Client: The target is phage tail assembly chaperone G from Terribacillus, perhaps only one domain of it. The binder is a 68-residue minibinder. Both chains are numbered from their first residue.
Target sequence: MALTLKLTLTDDKGKQKEKLYTINKVKAVFLRKALEQDMRIDYTEMKLEVVDELVGFCVDVFGHQFSADEFYEGLNTDELFQTVGRIKAYCRGVQGITEANPPAADEEFEENKDTEPVGK
Starting binder: SLEDMSREELIREAARLKAEVARLAGKPPESLAATESPFKAIMTVAQLRRAVRKFRRLYRKERREAAQ

Co-folded model of the target and the binder:
Amino acid sequence: MALTLKLTLTDDKGKQKEKLYTINKVKAVFLRKALEQDMRIDYTEMKLEVVDELVGFCVDVFGHQFSADEFYEGLNTDELFQTVGRIKAYCRGVQGITEANPPAADEEFEENKDTEPVGK
Amino acid sequence: SLEDMSREELIREAARLKAEVARLAGKPPESLAATESPFKAIMTVAQLRRAVRKFRRLYRKERREAAQ
């Protein structure tokens, strides 16, 4: 069961490029780490040290295919914690997670505007 | 009671209480969306119940100090 992560990164010319990263399996060490973090970390106080640790965990899970700096650059602020949460859930064996990026909840708020025939 | 609250209700209550504690301590207001984001993304129901209990305790403490 594979997990993909998309990061939108900026090249040297200032152009944004999307890069896809994939993992196919999760070693048990990452499950153990995710559970240990949940026991120790106070998620109600998201200080930089905590966020850096969670990002480092995500980098480790993906086998260092990207750096922490790239993880921070490649995600919008409103995506960051949901992406971390989805990666941790994948490590715990939660079924149905195929993308680490959160779904775009409001992207389709006017979906079905074209569901009815026009101009009869 | 906390045991009767849904996960979504717990997220909102924890964020509300955290904002109230900050306000009573004289700290600048924070966006509720930003406060709720890590709660929603990462925390379990059990952790959320503990967070609400913690913030209720902190709220009572700050309220006493603000009344002096």
């Amino acid at each position: 069961m594979a997990l993909t992560l998309k990061l939108t990164l900026t090249d040297d010319k200032g152009k944004q490029k999307e890069k896809l990263y994939t993992i196919n399996k999760v070693k048990a060490v990452f499950l153990r780490k995710a559970l240990e973090q949940d026991m120790r970390i106070d998620y109600t106080e998201m200080k930089l040290e905590v966020v850096d640790e969670l990002v480092g965990f995500c980098v480790d899970v993906f086998g260092h295919q990207f750096s922490a700096d790239e993880f921070y650059e490649g995600l919008n602020t409103d995506e960051l914690f949901q992406t971390v949460g989805r990666i941790k859930a994948y490590c715990r064996g939660v079924q149905g997670i195929t993308e680490a990026n959160p779904p775009a909840a409001d992207e389709e708020f006017e979906e079905n505007k074209d569901t009815e025939p026009v101009g009869k | 009671s906390l045991e009767d609250m849904s996960r979504e209700e717990l997220i909102r209550e924890a964020a509300r209480l955290k904002a109230e504690v900050a306000r009573l301590a004289g700290k600048p207001p924070e966006s509720l969306a930003a406060t709720e984001s890590p709660f929603k993304a990462i925390m379990t129901v059990a952790q959320l119940r503990r967070a609400v209990r913690k913030f209720r305790r902190l709220y009572r403490k700050e309220r006493r100090e603000a009344a002096q």
How does the starting design sit?

Consultant: Its second and third helices, with the loop between them, do most of the work. On helix 2, binder Pro38 packs against target Met46 and Phe81, Phe39 against Thr44, Ala41 against Phe81 and Gln82, and Ile42 against Tyr43 and Phe81. Binder Met43, in the loop, covers target Tyr43 and Thr44. On helix 3, Gln47 hydrogen-bonds to the backbone of target Asp38 and touches Tyr43, Lys54 forms a salt bridge with Asp42 and a hydrogen bond with Thr44, and Phe55 rests on Thr44. From helix 1, Lys18 hydrogen-bonds to the backbone of Thr44. The target therefore offers a polar loop, residues 42 to 46, beside a greasier helical patch around Phe81. Structures and binding verdicts alike are computed, the verdicts being judged from predicted interfaces, and nothing here is measured. This starting design is the first reference.

Client: The first trial is p.Phe55Val, on helix 3, where the aromatic ring lies on target Thr44. What does a smaller greasy side chain do there?

Consultant: The swap is predicted to diminish binding greatly, so the reference stays. Phe55 covers target Thr44; with Val55 the model no longer settles on a believable placement of the binder. Valine is still hydrophobic but much smaller, so lost aromatic surface is a likely reason.

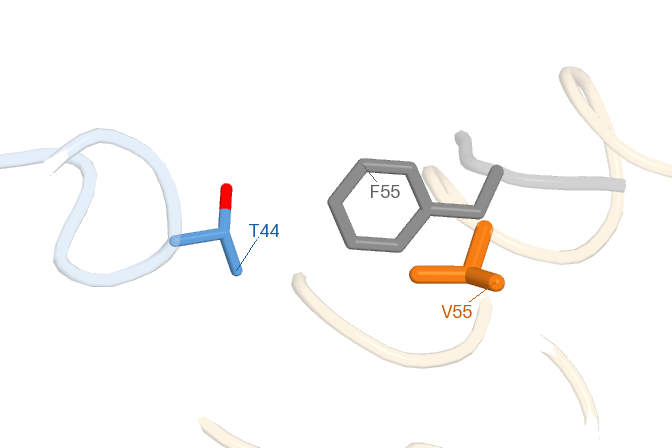
Close-up of p.Phe55Val near target Thr44, with the old side chain in gray, the new one in orange and the target's residues in blue. These views use one predicted model apiece and draw its polar contacts as dashes; the discussion ignores those that don't recur across predictions.

Client: Next is p.Lys54Asn, one residue earlier on helix 3. Lysine there reaches target Asp42 and Thr44. Can a shorter, neutral polar residue stand in?

Consultant: Binding is predicted to diminish with this trial, and the reference is unchanged. Lys54 has a salt bridge to target Asp42 and a hydrogen bond to Thr44, whereas the Asn54 version yields no dependable pose in which to look for replacements. Asparagine carries no charge, so it cannot restore the salt bridge, which probably contributes to the drop.

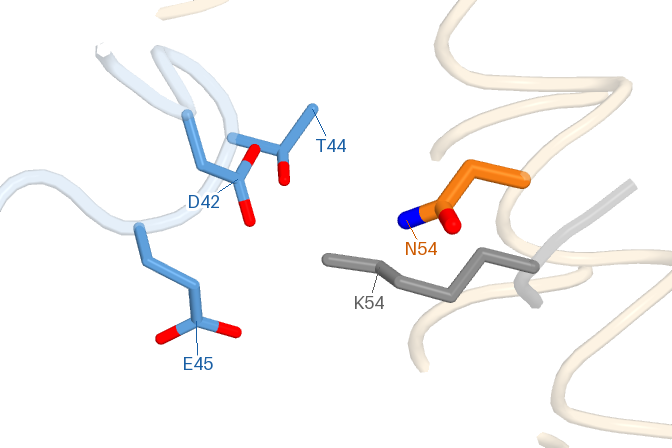
Close-up of p.Lys54Asn with target Asp42, Thr44 and Glu45.

Client: Now two swaps together: p.Ser37Val at the start of the helix 2 contact region, and p.Phe55Tyr on helix 3. One adds grease, the other adds a hydroxyl to the ring.

Consultant: Together they are predicted to diminish binding, and neither is kept. In the reference, Ser37 only grazes target Phe81, while Phe55 packs on Thr44. The doubly changed binder is not placed with any certainty, so its contacts cannot be read. Nor can the loss be divided between the two swaps, since they are tried only as a pair here.

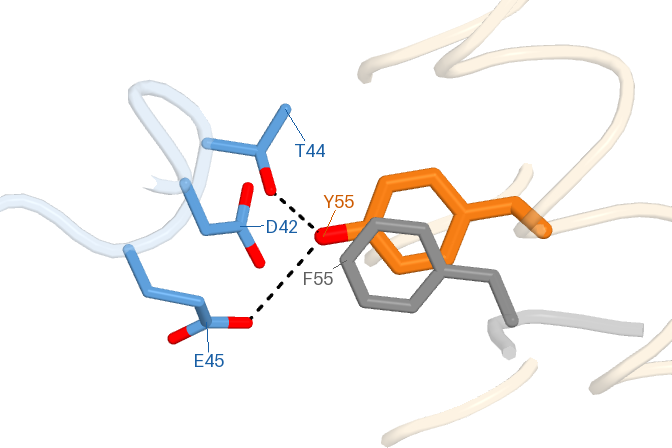
Close-up of p.Phe55Tyr, one of the trial's two swaps, with target Asp42, Thr44 and Glu45.

Client: The next trial is p.Gln47His, near the start of helix 3. Glutamine faces target Asp38 and Tyr43, and histidine is also polar, but has a ring.

Consultant: A large loss: this swap is predicted to diminish binding strongly, and the reference holds its place. Gln47 hydrogen-bonds to the backbone of target Asp38 and packs against Tyr43. With His47, the predicted complex is too uncertain to show what becomes of either contact. Histidine's different shape may fit this spot poorly, though the contacts alone cannot confirm that.

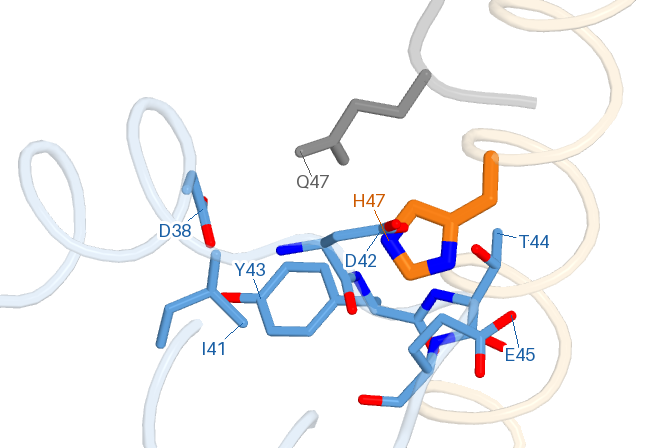
Close-up of p.Gln47His, laid onto the earlier design's pose, with target residues including Asp38, Tyr43 and Thr44.

Client: Another pair, both on helix 2: p.Pro38Val, where proline touches target Met46 and Phe81, and p.Lys40Arg, where lysine has no steady partner on the target.

Consultant: This pair is predicted to boost binding, so both swaps are carried forward into a new reference. Val38 keeps the packing on target Met46 and Phe81, and Arg40 still has no steady contact. Elsewhere, binder Lys18 now packs on Thr44 and Ile42 gains Met46, while Gln47 loses its hydrogen bond to the Asp38 backbone. Valine keeps a hydrophobic surface where the target is hydrophobic, which fits the result, but the gain belongs to the pair and cannot be assigned to one member.

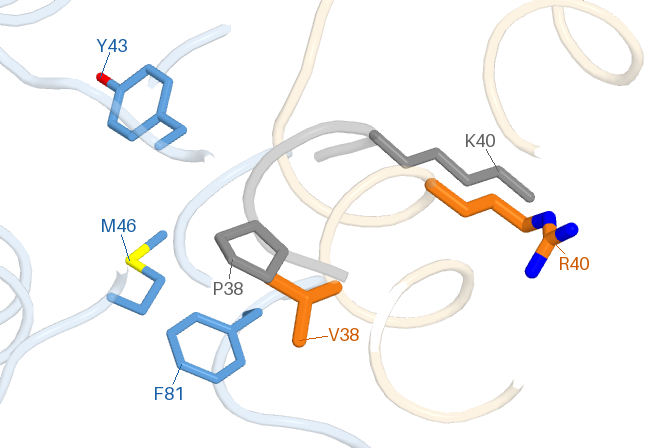
Close-up of p.Pro38Val and p.Lys40Arg with target Tyr43, Met46 and Phe81.

Client: On that reference, consider p.Ile42Tyr, near the end of helix 2. Isoleucine packs on target Tyr43 and Met46. What would a large aromatic ring do?

Consultant: It is predicted to diminish binding, and Ile42 stays, even though the contact list grows. Tyr42 touches target Tyr43, Leu54, Phe81 and Val84, and its side chain hydrogen-bonds to the backbone of Phe81. Yet the pose moves, costing binder Ala41 its packing on Gln82 and Gln47 its packing on Tyr43. The larger ring may be accommodated only by disturbing its neighbors, so more contacts need not mean a better predicted interface.

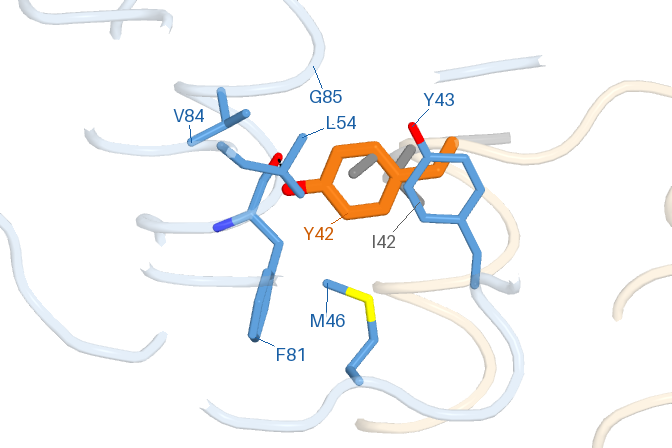
Close-up of p.Ile42Tyr with target Tyr43, Met46, Leu54, Phe81, Val84 and Gly85.

Client: Two lysines change next: p.Lys18Gly on helix 1, which removes a side chain lying on target Thr44, and p.Lys54Arg on helix 3, which keeps the positive charge.

Consultant: The pair is predicted to diminish binding, so both lysines remain. Gly18 leaves target Thr44 uncovered. Arg54 preserves the salt bridge to Asp42, as its charge would suggest, but not the hydrogen bond to Thr44. The pose shifts as well: binder Gln47 gains contacts with Asp38, while Ile42 loses Met46 and Met43 loses Thr44. Keeping the charge at 54 is not enough to rescue this combination, but the trial cannot say which swap does the harm.

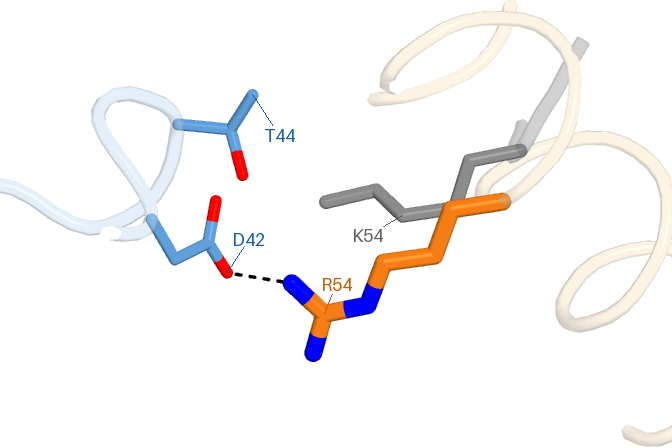
Close-up of p.Lys54Arg, one of the trial's two swaps, with target Asp42 and Thr44.

Client: Another double trial: p.Ala41Leu on helix 2, facing target Phe81 and Gln82, and p.Arg50Pro within helix 3, where arginine only brushes Asp38.

Consultant: Together they are predicted to diminish binding greatly, and the reference is untouched. Ala41 packs on target Phe81 and Gln82, but the altered binder has no reliably predicted position. Leucine is bulkier than alanine, and proline tends to disrupt the middle of a helix, so either swap could plausibly be at fault. This pair does not separate them.

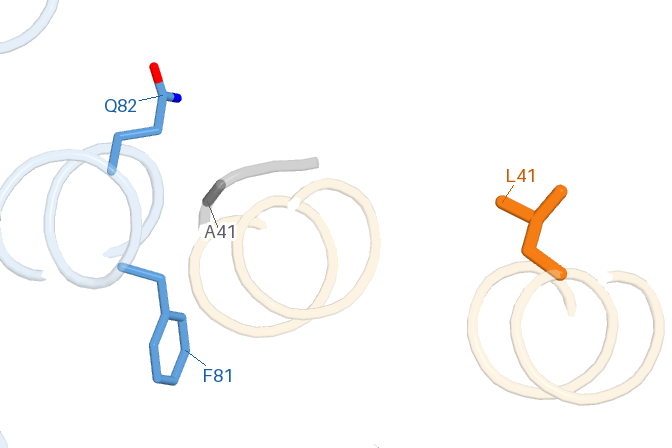
Close-up of p.Ala41Leu, one of the trial's two swaps, laid onto the earlier design's pose, with target Phe81 and Gln82.

Client: Back to position 42 with p.Ile42Leu. The two side chains are equally greasy and similar in size, but branch differently. Does that matter against target Tyr43 and Met46?

Consultant: It matters a great deal here: the swap is predicted to boost binding by a large margin, and Leu42 joins the reference. Leucine keeps target Tyr43 and exchanges Met46 for Val84. The pose shifts, and binder Gln47 regains its hydrogen bond to the Asp38 backbone while losing its packing on Tyr43. Leucine's shape may suit this hydrophobic spot better, but so short a list of changes does not fully account for so large a gain.

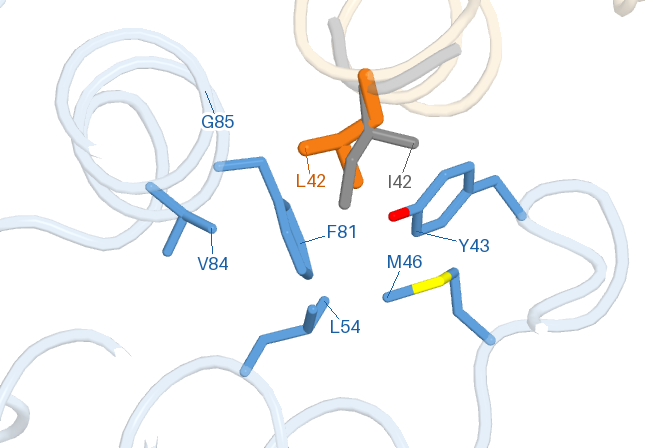
Close-up of p.Ile42Leu with target residues including Tyr43, Met46, Phe81 and Val84.

Client: Next is p.Phe39Thr on helix 2. Phe39 lies on target Thr44, so this trial replaces an aromatic ring with a small, partly polar side chain.

Consultant: Binding is predicted to diminish, and Phe39 is retained. Thr39 makes only passing contact with target Thr44. The pose moves, and binder Lys18 gains a hydrogen bond to the backbone of Thr44, but that does not offset the loss. Threonine's smaller hydrophobic surface is the likely weakness.

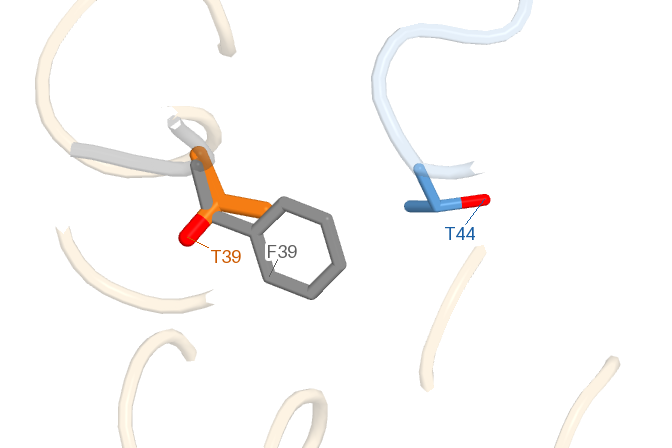
Close-up of p.Phe39Thr beside target Thr44, with the old binder laid onto the new pose.

Client: What about p.Ala51Val on helix 3? Alanine sits at the edge of the contact with target Thr44, and valine is a little larger.

Consultant: The predicted loss is large: this swap diminishes binding far below the reference, which keeps Ala51. Val51 does pack on target Thr44, but the pose shifts, and binder Met43 loses its packing there while Lys54 loses its hydrogen bond to the same residue. The extra bulk may crowd neighbors that already share Thr44.

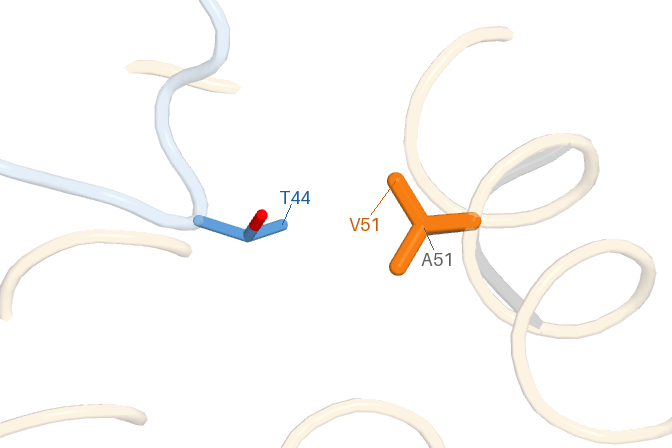
Close-up of p.Ala51Val beside target Thr44, with the old binder laid onto the new pose.

Client: Position 54 comes up again with p.Lys54Val, which puts a hydrophobic side chain where lysine meets target Asp42 and Thr44.

Consultant: This swap too is predicted to diminish binding, so lysine stays. Both the salt bridge to target Asp42 and the hydrogen bond to Thr44 disappear, Val54 finds no steady contact, and the pose shifts. A neutral, nonpolar side chain has nothing to offer an acidic partner, which is a reasonable explanation.

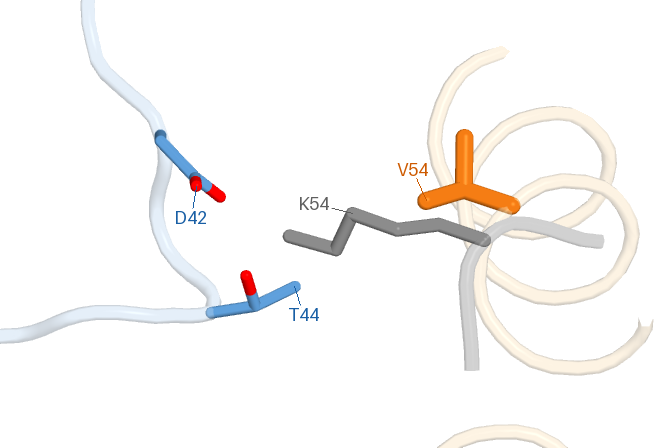
Close-up of p.Lys54Val with target Asp42 and Thr44.

Client: Far from that region, p.Asp4Glu lies in the loop before helix 1. It keeps the negative charge and lengthens the side chain.

Consultant: The swap is predicted to leave binding about the same, and the reference does not change. Neither Asp4 nor Glu4 holds a steady contact with the target, although the pose moves somewhat. A like-for-like charge away from the interface would be expected to matter little.

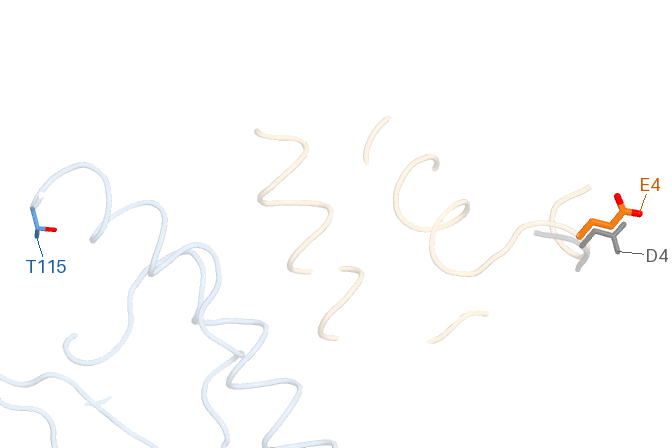
Close-up of p.Asp4Glu with target Thr115.

Client: Staying near that end, take p.Ser6Gln in the loop and p.Glu9Arg on helix 1 together. The second reverses a charge.

Consultant: The two are predicted to diminish binding, and neither is adopted. No old or new side chain at these positions keeps a steady contact with the target, yet the pose shifts. The contacts do not explain the drop, and the trial cannot assign it to either swap.

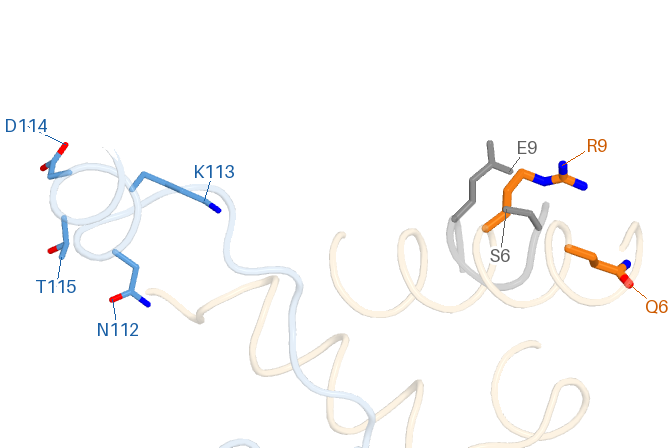
Close-up of p.Ser6Gln and p.Glu9Arg with target Asn112, Lys113, Asp114 and Thr115.

Client: The next pair is p.Glu9Asn on helix 1 and p.Ala41Met on helix 2. Methionine is long and flexible, facing target Phe81 and Gln82.

Consultant: Binding is predicted to diminish greatly, leaving the reference as it is. Met41 packs on the same target residues as Ala41, Phe81 and Gln82, while position 9 has no steady contact before or after. The pose shifts nonetheless. Methionine's added bulk could be the cause, but the paired swap at 9 keeps that uncertain.

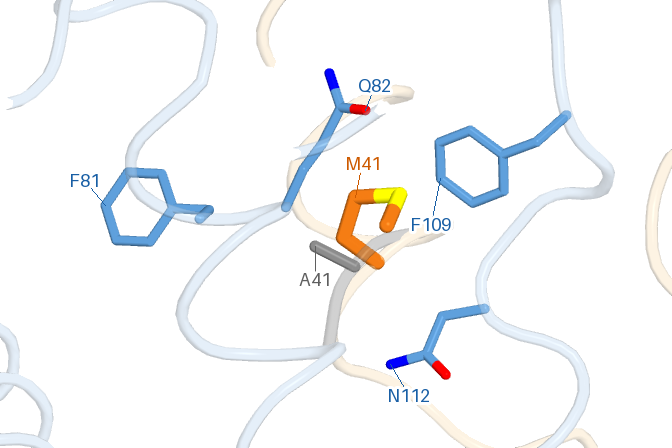
Close-up of p.Ala41Met, one of the trial's two swaps, with target Phe81, Gln82, Phe109 and Asn112.

Client: Then p.Ala41Gly, at the same helix 2 position. It removes the side chain that touches target Phe81 and Gln82, and glycine can loosen a helix.

Consultant: It is predicted to boost binding, and Gly41 enters the reference. Gly41 only skims target Phe81, Gln82 and Gly85, but the pose shifts and binder Arg40 now packs on Gln82. A smaller residue may let the helix settle better against the target here, despite giving up contact of its own.

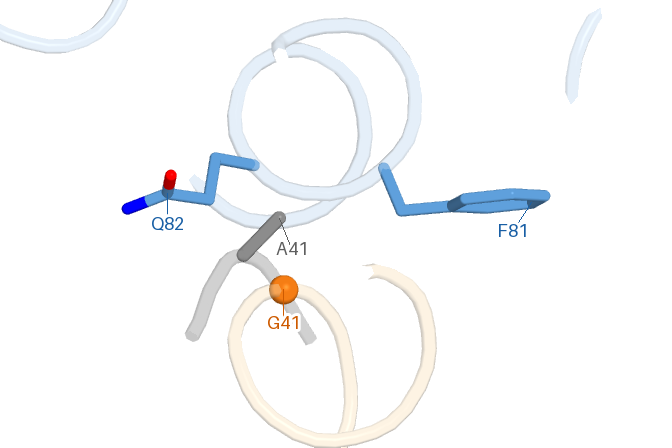
Close-up of p.Ala41Gly with target Phe81 and Gln82.

Client: From that reference, the next trial is p.Gly41Leu, alone this time. Would a large hydrophobic side chain find a use near target Phe81?

Consultant: No, the swap is predicted to diminish binding greatly, and Gly41 remains. Gly41's light contacts with target Phe81, Gln82 and Gly85 give way to a complex the model cannot place convincingly. With no second swap involved, leucine itself is disfavored here, and its bulk is the likely reason.

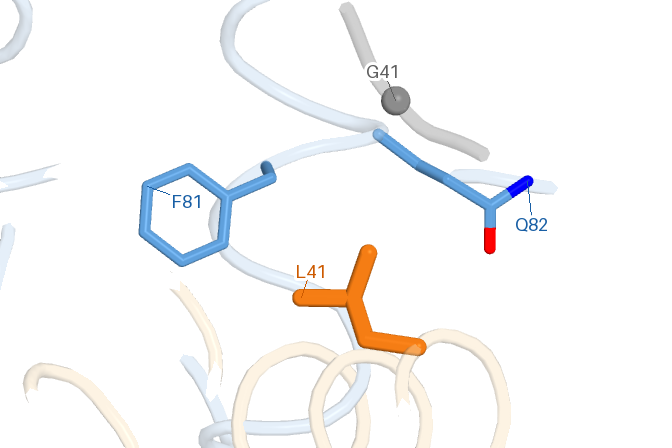
Close-up of p.Gly41Leu, laid onto the earlier design's pose, with target Phe81 and Gln82.

Client: Consider p.Glu36Lys, at the beginning of helix 2. It turns a negative charge positive, but does that reach the target?

Consultant: Apparently not: binding is predicted to stay about the same, and Glu36 is kept. Neither side chain has a steady target contact, so even a reversed charge has little visible to act on.

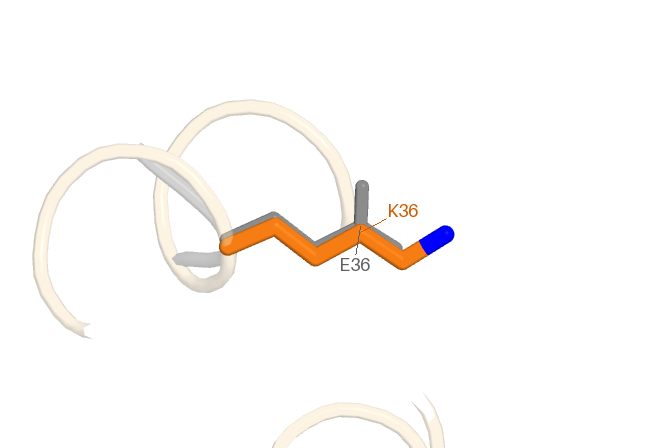
Close-up of p.Glu36Lys, with no target residue near enough to be drawn.

Client: And p.Ser37Asn, next door? Serine lightly touches target Thr77, Asp78 and Phe81, and asparagine is a longer polar residue.

Consultant: Its predicted effect on binding is neutral, so the reference keeps Ser37. Asn37 packs on target Asp78, a firmer contact than serine's glancing ones, yet this brings no clear gain. One added contact at the rim may simply count for little.

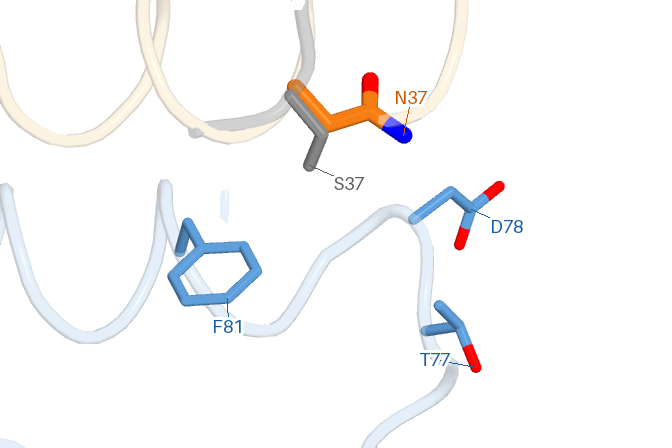
Close-up of p.Ser37Asn with target Thr77, Asp78 and Phe81.

Client: Which design stands at the end, and how does it compare with the start?

Consultant: The reference carrying p.Pro38Val, p.Lys40Arg, p.Ala41Gly and p.Ile42Leu is the overall best, and against the start it is predicted to boost binding greatly. Its modelled interface is confident.
Best binder: SLEDMSREELIREAARLKAEVARLAGKPPESLAATESVFRGLMTVAQLRRAVRKFRRLYRKERREAAQ

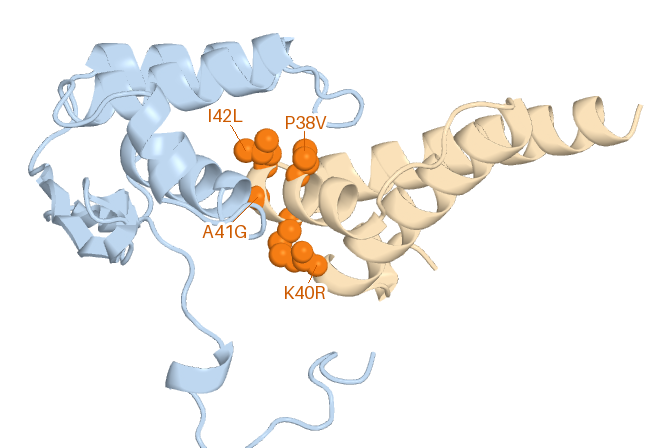
The whole final complex, with the target in pale blue, the binder in pale orange and the side chains that differ from the start as orange spheres.

Client: What, then, does this target want from a binder?

Consultant: The predictions favor a compact hydrophobic stretch on helix 2. Val38 serves target Met46 and Phe81, though its benefit is known only alongside Arg40, which later packs on Gln82. Leu42 covers Tyr43, Phe81 and Val84, and is favored over both isoleucine and the larger tyrosine. Position 41 should stay small: glycine improves on alanine, leucine alone does badly, and methionine does badly in a pair.

Around target Thr44, the predictions favor aromatic rings at binder positions 39 and 55, with Met43 beside them. Threonine at 39 and valine at 55 both cost predicted binding; tyrosine at 55 fares poorly too, but only together with a swap at 37. Position 51 should remain alanine rather than valine.

Lysine is the best choice tried at 54. It hydrogen-bonds to Thr44 in the final pose, and in earlier references it also bridges to Asp42. Asparagine and valine are worse there, while arginine is tested only with the loss of Lys18. Gln47 is better kept than changed to histidine, although its contacts come and go between poses.

Swaps without steady target contact, at 4 and 36, change little, but the pair at 6 and 9 warns that distance from the interface does not guarantee safety. Above all, the predictions favor side chains that fit without displacing their neighbors over those that merely add contacts.